# Design review: a nanobody against a Bacillales DUF910 family protein

The target was a DUF910 family protein from Bacillales: MKSYFDVQQLLKRYGTVIYTGDRALDLELMEEEVNELNRMGMIDKQVFLQARIVLREEKRKAGS

The starting nanobody, numbered sequentially rather than by an antibody scheme: QVQLVESGGGLVQAGGSLRLSCAASGFTGSPDISGWYRQAPGKQRELVAAIDNGGYTYYADFVKGRFTISRGNAKNTVYLQMNSLSVEDTAVYYCATDEEDGGRLITEQYWGQGTQVTVSS

Modelled complex:
Amino acid sequence: MKSYFDVQQLLKRYGTVIYTGDRALDLELMEEEVNELNRMGMIDKQVFLQARIVLREEKRKAGS
Amino acid sequence: QVQLVESGGGLVQAGGSLRLSCAASGFTGSPDISGWYRQAPGKQRELVAAIDNGGYTYYADFVKGRFTISRGNAKNTVYLQMNSLSVEDTAVYYCATDEEDGGRLITEQYWGQGTQVTVSS
């Protein structure tokens, strides 16, 4: 898992598609969904780590 | 104020080993993901390895099993053991750590000033 697209595909596998037109809002919603999948035990802890790395990098690029 | 201080860099011959250390202090919340990045002249900074609060680790493909990231018992020190170094590993190595508070990501990422690693053949 290396890209924003990879995280989108992960969420799509669990039935979630996030695209609001607002990049900052999309990133917040994606982070919340990844956290929820982890809390429910639906993704491996290494997948959870990789997804967080990608999303946190994207949030820093967006500046908000 | 959060401070990250790297140490352990230096000059080493190809095939050699170095151990980098990153001492962190001053968190208001809790550190979560800590990582080592590197930047060679004329190249973009790239993630080398990362470790989270649960001890799960990530390594870039170019590491090829040669490096190990770990965390000290008090969780305020992060290490990168680098073995089988080659000239392509020459770069400034930076540690970076994010922070969460009450389960929420604080979006700031804290960076050290970097430590030079130079591998000679």

Every structure and binding outcome here was computed, with no experimental measurement behind it.

## 1. D98F

D98F, in CDR3, was predicted to be severely damaging relative to the starting design, the first reference. D98 had formed a salt bridge with target R56, and with phenylalanine there the binder could not be placed reliably. An aromatic ring probably could not replace the acid's attraction to arginine.

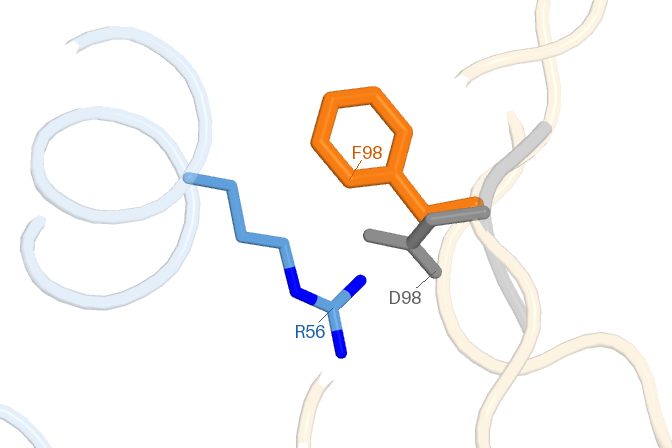
D98F beside target R56, with the old side chain in gray, the new one in orange and the target in blue. Here and below, any dashes link polar atoms that lie close in one sampled model; only those that persist from model to model count as bonds in the text.

## 2. D32Y/D52N

With D32Y/D52N, predicted binding was much weaker. D32 in CDR1 had paired with target R52 and R56, while D52 in CDR2 had paired with target R52 and rested against L49. The variant had no dependable binding mode. Removing negative charge opposite these arginines was the likely cause, though neither mutation was tested alone.

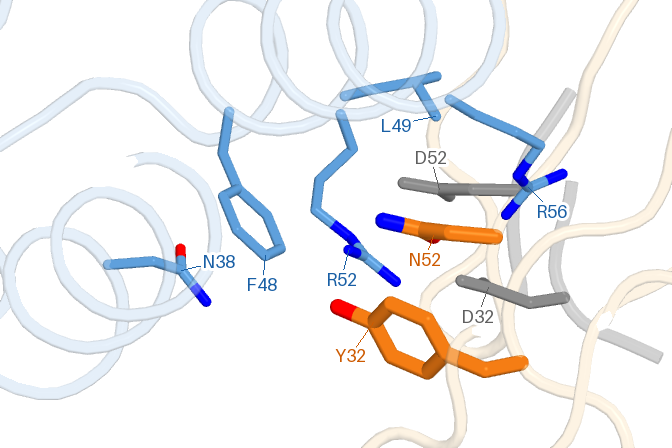
D32Y/D52N with target residues including L49, R52 and R56.

## 3. E100D/T107R

The CDR3 variant E100D/T107R came out behind in the prediction. Neither acid at binder position 100 engaged the target consistently, and R107 lost the threonine's faint contact with target R60. Elsewhere, binder D32 lost its salt bridge to target R56, and binder L105 and Q109 stopped packing against target R56 and R60, respectively. The harm may have come indirectly, through a rearranged loop.

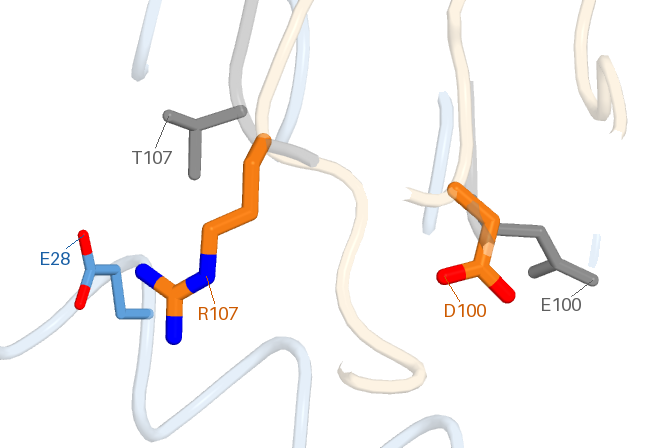
E100D/T107R with target E28, the old binder superimposed on the new pose.

## 4. I33L

I33L reduced predicted binding. In CDR1, I33 had nestled against target L49, R52, I53 and R56, whereas leucine reached only R52. The binder shifted, breaking the salt bridges from its D32 to target R56 and from its D52 to target R52. Leucine matches isoleucine in size but branches farther from the backbone, so shape appeared to matter here.

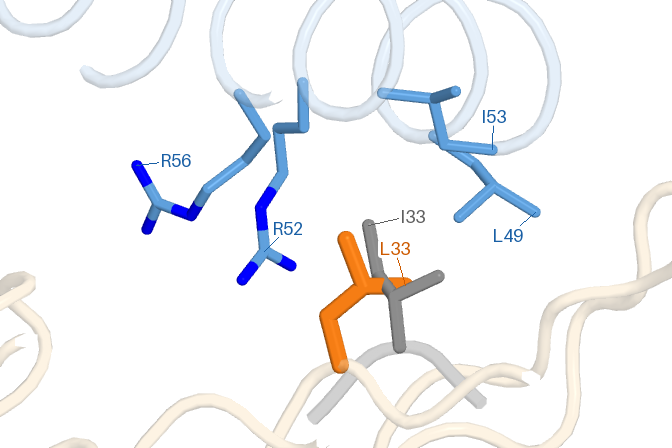
I33L among target L49, R52, I53 and R56.

## 5. D32Y/T57Y

D32Y/T57Y fell far behind in the prediction. It removed the acid that paired with target R52 and R56 and enlarged a CDR2 residue that had only grazed target Q46 and L49. No convincing complex emerged. Both variants containing D32Y had now fared badly, which cast suspicion on that mutation without isolating it.

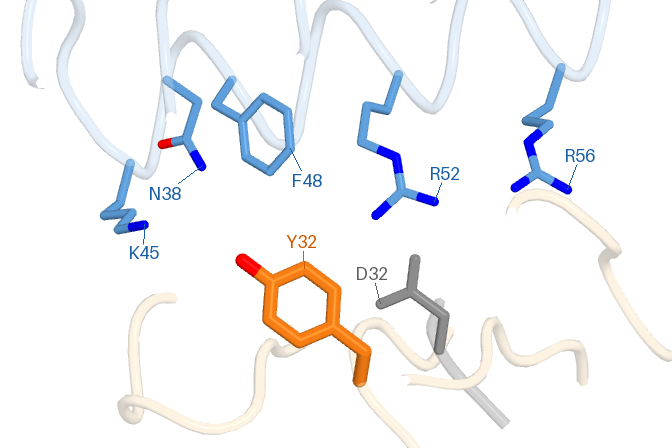
D32Y with target residues including F48, R52 and R56.

## 6. T57V

T57V was predicted to be tolerated, leaving modelled binding essentially unchanged. The backbone of V57 hydrogen-bonded to target Q46, while binder Y58 lost its packing against target I53. Valine resembles threonine in shape, so the hydroxyl seemed dispensable. The mutation was not kept, and the starting design remained the reference.

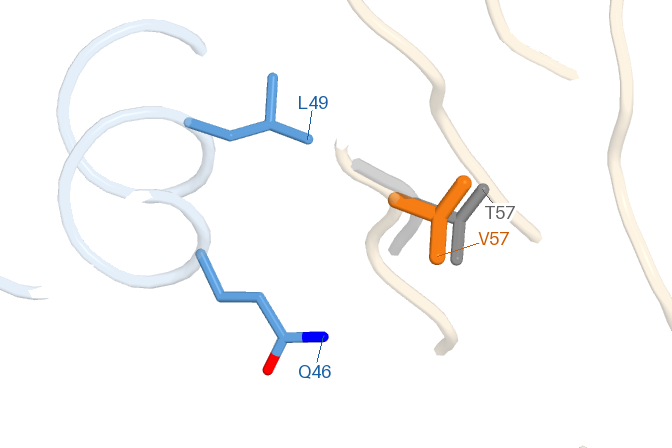
T57V beside target Q46 and L49.

## 7. E100L/Q109R

E100L/Q109R made predicted binding much stronger, and the variant became the reference. In CDR3, E100 had lacked a stable partner, and L100 only brushed target R56. Binder Q109 had hydrogen-bonded to and packed against target R60, whereas R109 brought a positive charge close to that arginine. Binder Y58 gained contact with target L49, and binder I33 lost contact with target R56.

These contacts did not explain the gain, since neighboring like charges normally repel. Both mutations were carried forward, with their separate contributions unknown.

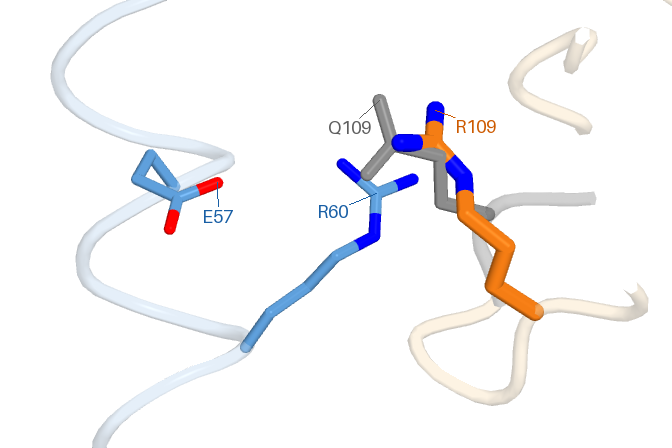
Q109R with target E57 and R60.

## 8. I33A

Against the new reference, I33A sharply reduced predicted binding. I33 had lain against target L49 and R52, and trimming it to a methyl group left the binder's placement uncertain. Together with I33L, this suggested that the position needed both the bulk and the branching of isoleucine.

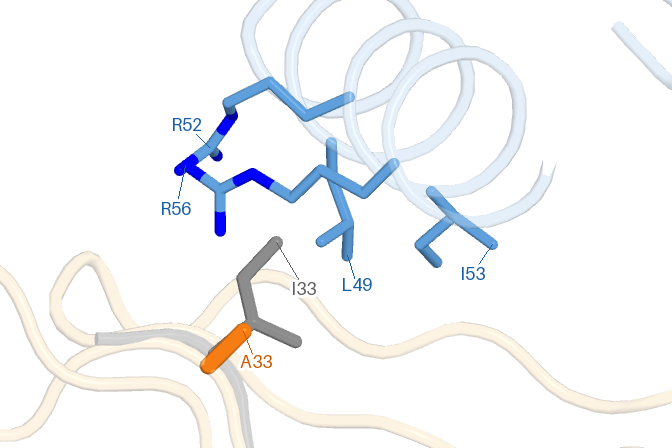
I33A superimposed on the earlier design's pose, with target L49, R52, I53 and R56.

## 9. Y56Q/T57E/R109L

Y56Q/T57E/R109L was predicted to be highly damaging. In CDR2, Y56 had leaned on target K45 and Q46, whereas Q56 met K45 and L49. Binder E57 made a backbone hydrogen bond to target Q46. In CDR3, L109 had no lasting target contact, and D98 lost a salt bridge it had made to target R60 in the reference. A new hydrogen bond from framework Y37 to target E57 evidently did not compensate. No single mutation could be blamed.

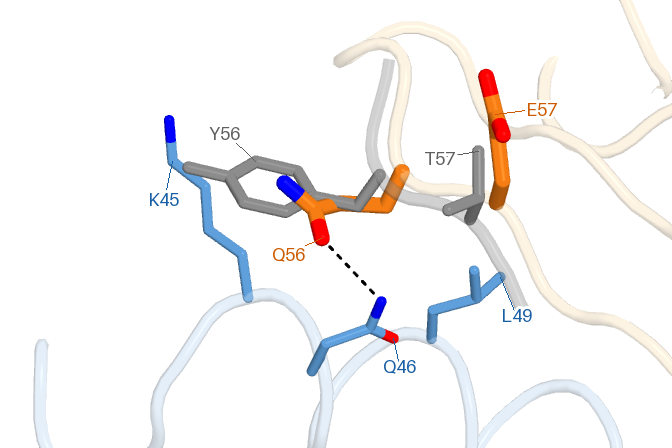
Y56Q/T57E with target K45, Q46 and L49.

## 10. T57L

Predicted binding was far weaker with T57L. Like threonine, leucine only skimmed target Q46 and L49, but the surrounding interface changed. Binder I33 gained packing against target I53 and R56, as did binder Y56 against target F48. Meanwhile, salt bridges from binder D32 to target R52 and from framework D61 to target K2 disappeared, along with the contact between binder Y58 and target I53. The longer side chain may have disturbed the fit in a way that compact valine had not.

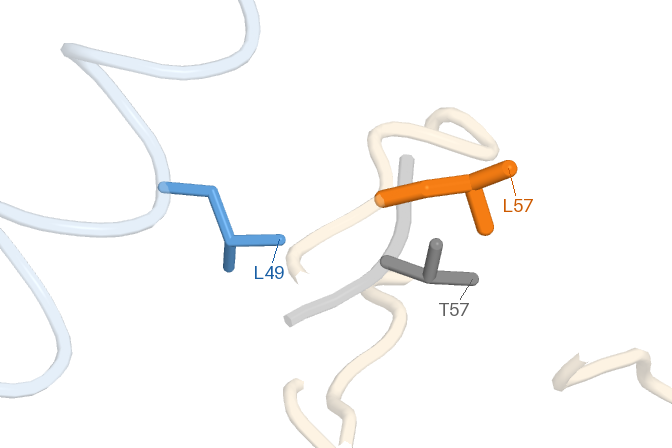
T57L beside target L49.

## 11. D52N/L100W

D52N/L100W came out far behind in the prediction. Binder D52 had touched target L49 and paired with R52, while binder L100 had made only glancing contact with target R56. The variant yielded no trustworthy complex. Asparagine keeps roughly the shape of aspartate without its charge, so the lost salt bridge was a plausible cause, although the bulky tryptophan could also have contributed.

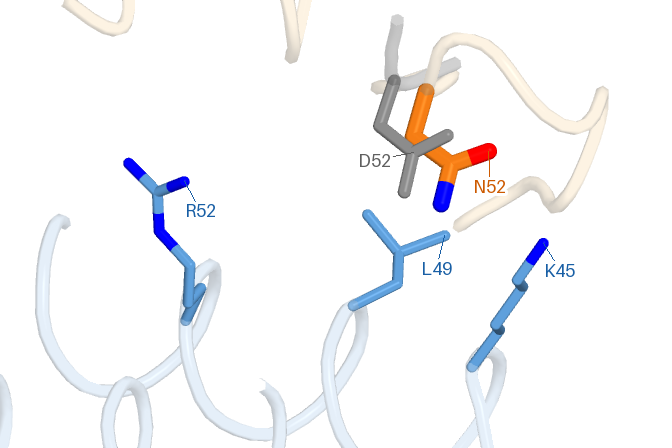
D52N with target K45, L49 and R52.

## 12. R109Y

R109Y greatly weakened predicted binding. Tyrosine removed the like charge beside target R60, yet the binder no longer docked convincingly. Both variants that replaced R109 had done poorly, suggesting that arginine served a purpose its direct contacts did not reveal.

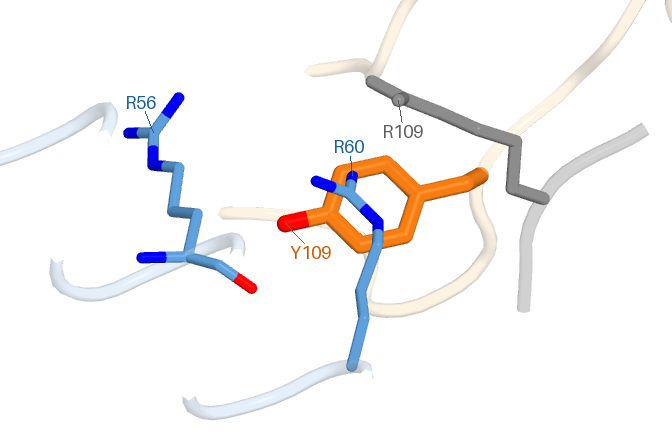
R109Y superimposed on the earlier design's pose, with target R56 and R60.

## 13. Y56A

Y56A was predicted to be advantageous and was carried into the reference. Tyrosine had contacted target K45 and Q46, while alanine sat against K45 and L49. In CDR3, T107 also gained a backbone hydrogen bond to target R60. The aromatic ring was apparently unnecessary, and a smaller nonpolar group may have let CDR2 settle better against the helix.

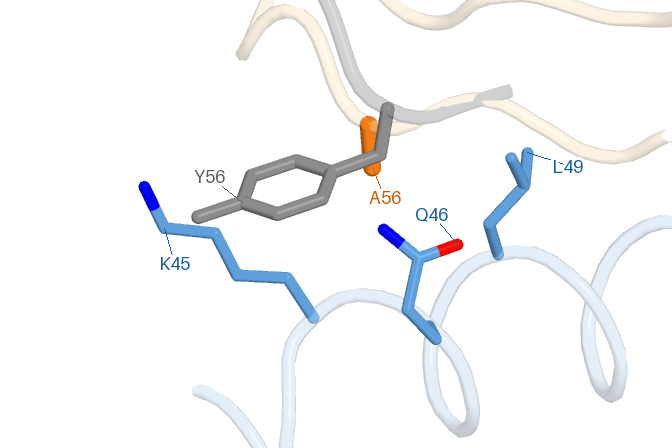
Y56A with target K45, Q46 and L49.

## 14. D32E/D98E

With D32E/D98E, predicted binding was drastically reduced. Binder D32 had formed salt bridges with target R52 and R56, and binder D98 with target R56 and R60. The glutamates preserved the charge, but no reliable arrangement was found. Their extra methylene groups probably spoiled the geometry at one or both positions.

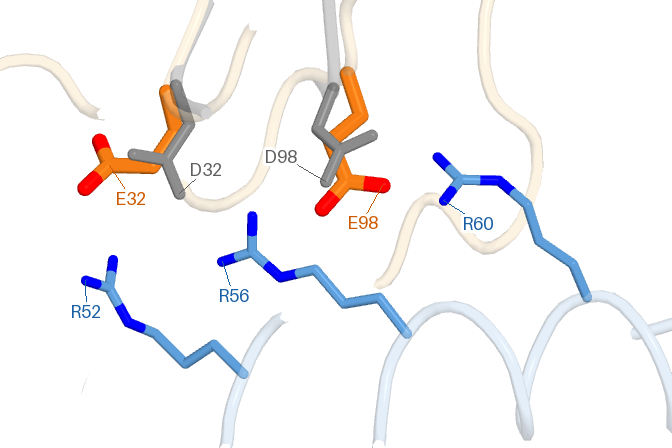
D32E/D98E superimposed on the earlier design's pose, with target R52, R56 and R60.

## 15. L100E/R104S/L105I

The CDR3 variant L100E/R104S/L105I was predicted to bind much more weakly. Binder position 100 stayed in marginal contact with target R56. Serine gave up the salt bridge from binder R104 to target E28 and found no replacement. Binder L105 had rested on target R56, K59 and R60, whereas I105 packed against target E31 and made a backbone hydrogen bond to K59. Both the lost charge pair and the relocated packing could have contributed.

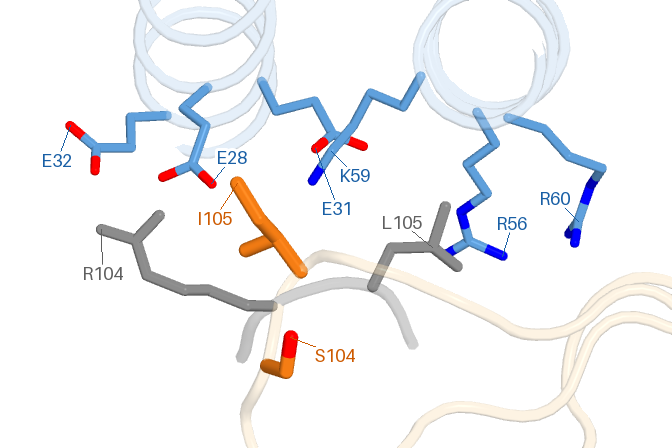
R104S/L105I with target residues including E28, E31, R56, K59 and R60.

## 16. L105I

L105I alone was also predicted to be strongly damaging. The side chain left target R56, K59 and R60 for E28 and E32. Target R60 also lost its salt bridge with binder D98 and its backbone hydrogen bond with binder T107. Branching next to the backbone may have redirected CDR3, and this mutation could have accounted for much of the preceding variant's decline.

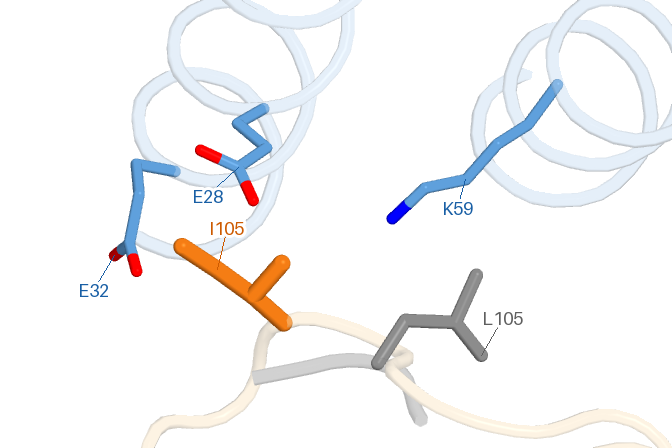
L105I with target E28, E32 and K59, the old binder superimposed on the new pose.

## 17. A56I/R104G/I106F

A56I/R104G/I106F improved predicted binding and became the reference. The binder moved on the target, and I56 added target Q46 to alanine's contacts with K45 and L49. Binder G104 exchanged the salt bridge to target E28 for a backbone hydrogen bond to target N35. Where binder I106 had scarcely reached target R60, F106 lay against target R56 and K59 and made a backbone hydrogen bond to E31.

Binder L105 left target R56 and gained E31, while binder T57 gained a backbone hydrogen bond to target Q46. Binder D98 added packing against target R56 but lost its pairing with R60, and binder D52 lost contact with target L49. Flexible glycine may have helped the phenyl ring reach the long basic side chains, but the mutations were not tested separately.

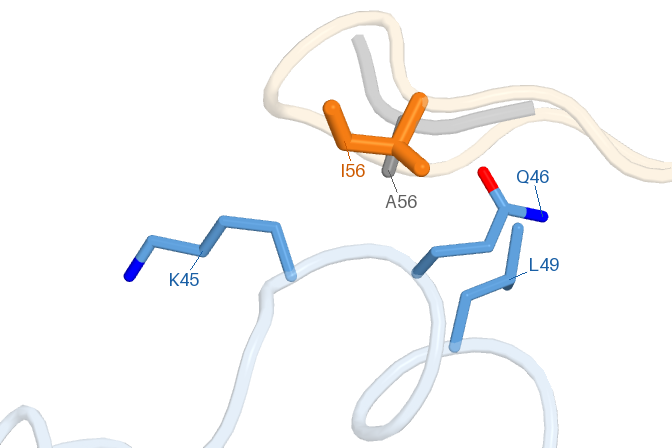
A56I with target K45, Q46 and L49.

## 18. Y58V

Y58V came out behind in the prediction and was not kept. In CDR2, tyrosine had spanned target L49, Q50 and I53, while valine retained only L49 and Q50. The shorter side chain probably covered too little of this partly hydrophobic helix face.

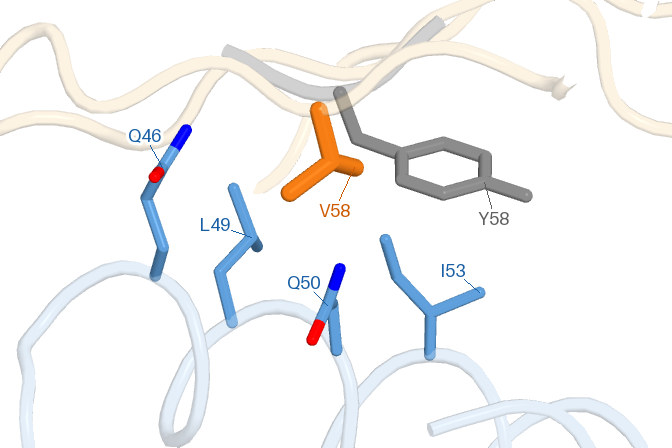
Y58V with target Q46, L49, Q50 and I53.

## The final design and what the target favored

The best design was variant 17, which carried Y56I/E100L/R104G/I106F/Q109R relative to the start: QVQLVESGGGLVQAGGSLRLSCAASGFTGSPDISGWYRQAPGKQRELVAAIDNGGITYYADFVKGRFTISRGNAKNTVYLQMNSLSVEDTAVYYCATDELDGGGLFTERYWGQGTQVTVSS

Its interface was modelled with confidence, and its predicted binding was much stronger than that of the starting design.

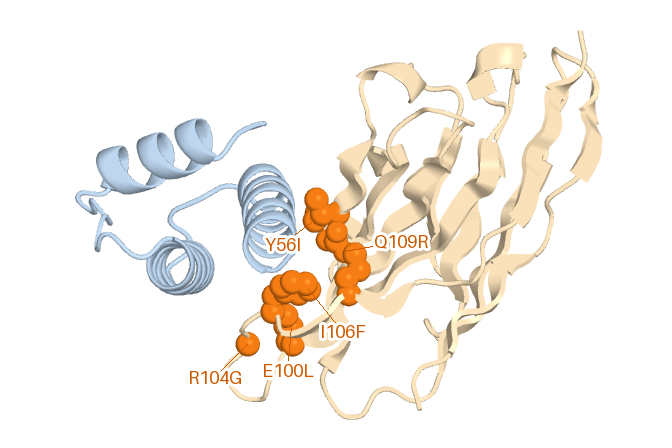
The whole final complex, with the target in pale blue, the binder in pale orange and the side chains that differ from the start as orange spheres.

The predictions favored short acidic side chains facing target R52 and R56, supplied by binder D32, D52 and D98. Beside them, they favored isoleucine at binder position 33 against target L49 and R52, and tyrosine at 58 across target L49, Q50 and I53. Binder position 56 did best with alanine or, alongside other mutations, isoleucine, while 57 suited compact threonine or valine. Framework L47 against target I53 and framework D61 paired with target K2 also contributed contacts, but were never mutated.

In CDR3, the predictions favored G104, L105 and F106 together, combining backbone hydrogen bonds to target N35 and E31 with packing against target E28, E31, E32, R56 and K59. They also favored keeping binder L100 and R109, although neither had a clear contact in the final interface.

The predictions disfavored variants that neutralized or lengthened the central aspartates, shortened binder I33 or Y58, enlarged position 57 or replaced R109. Even exchanging leucine and isoleucine was predicted to be damaging at binder positions 33 and 105, so side-chain shape appeared to matter along with charge and hydrophobicity.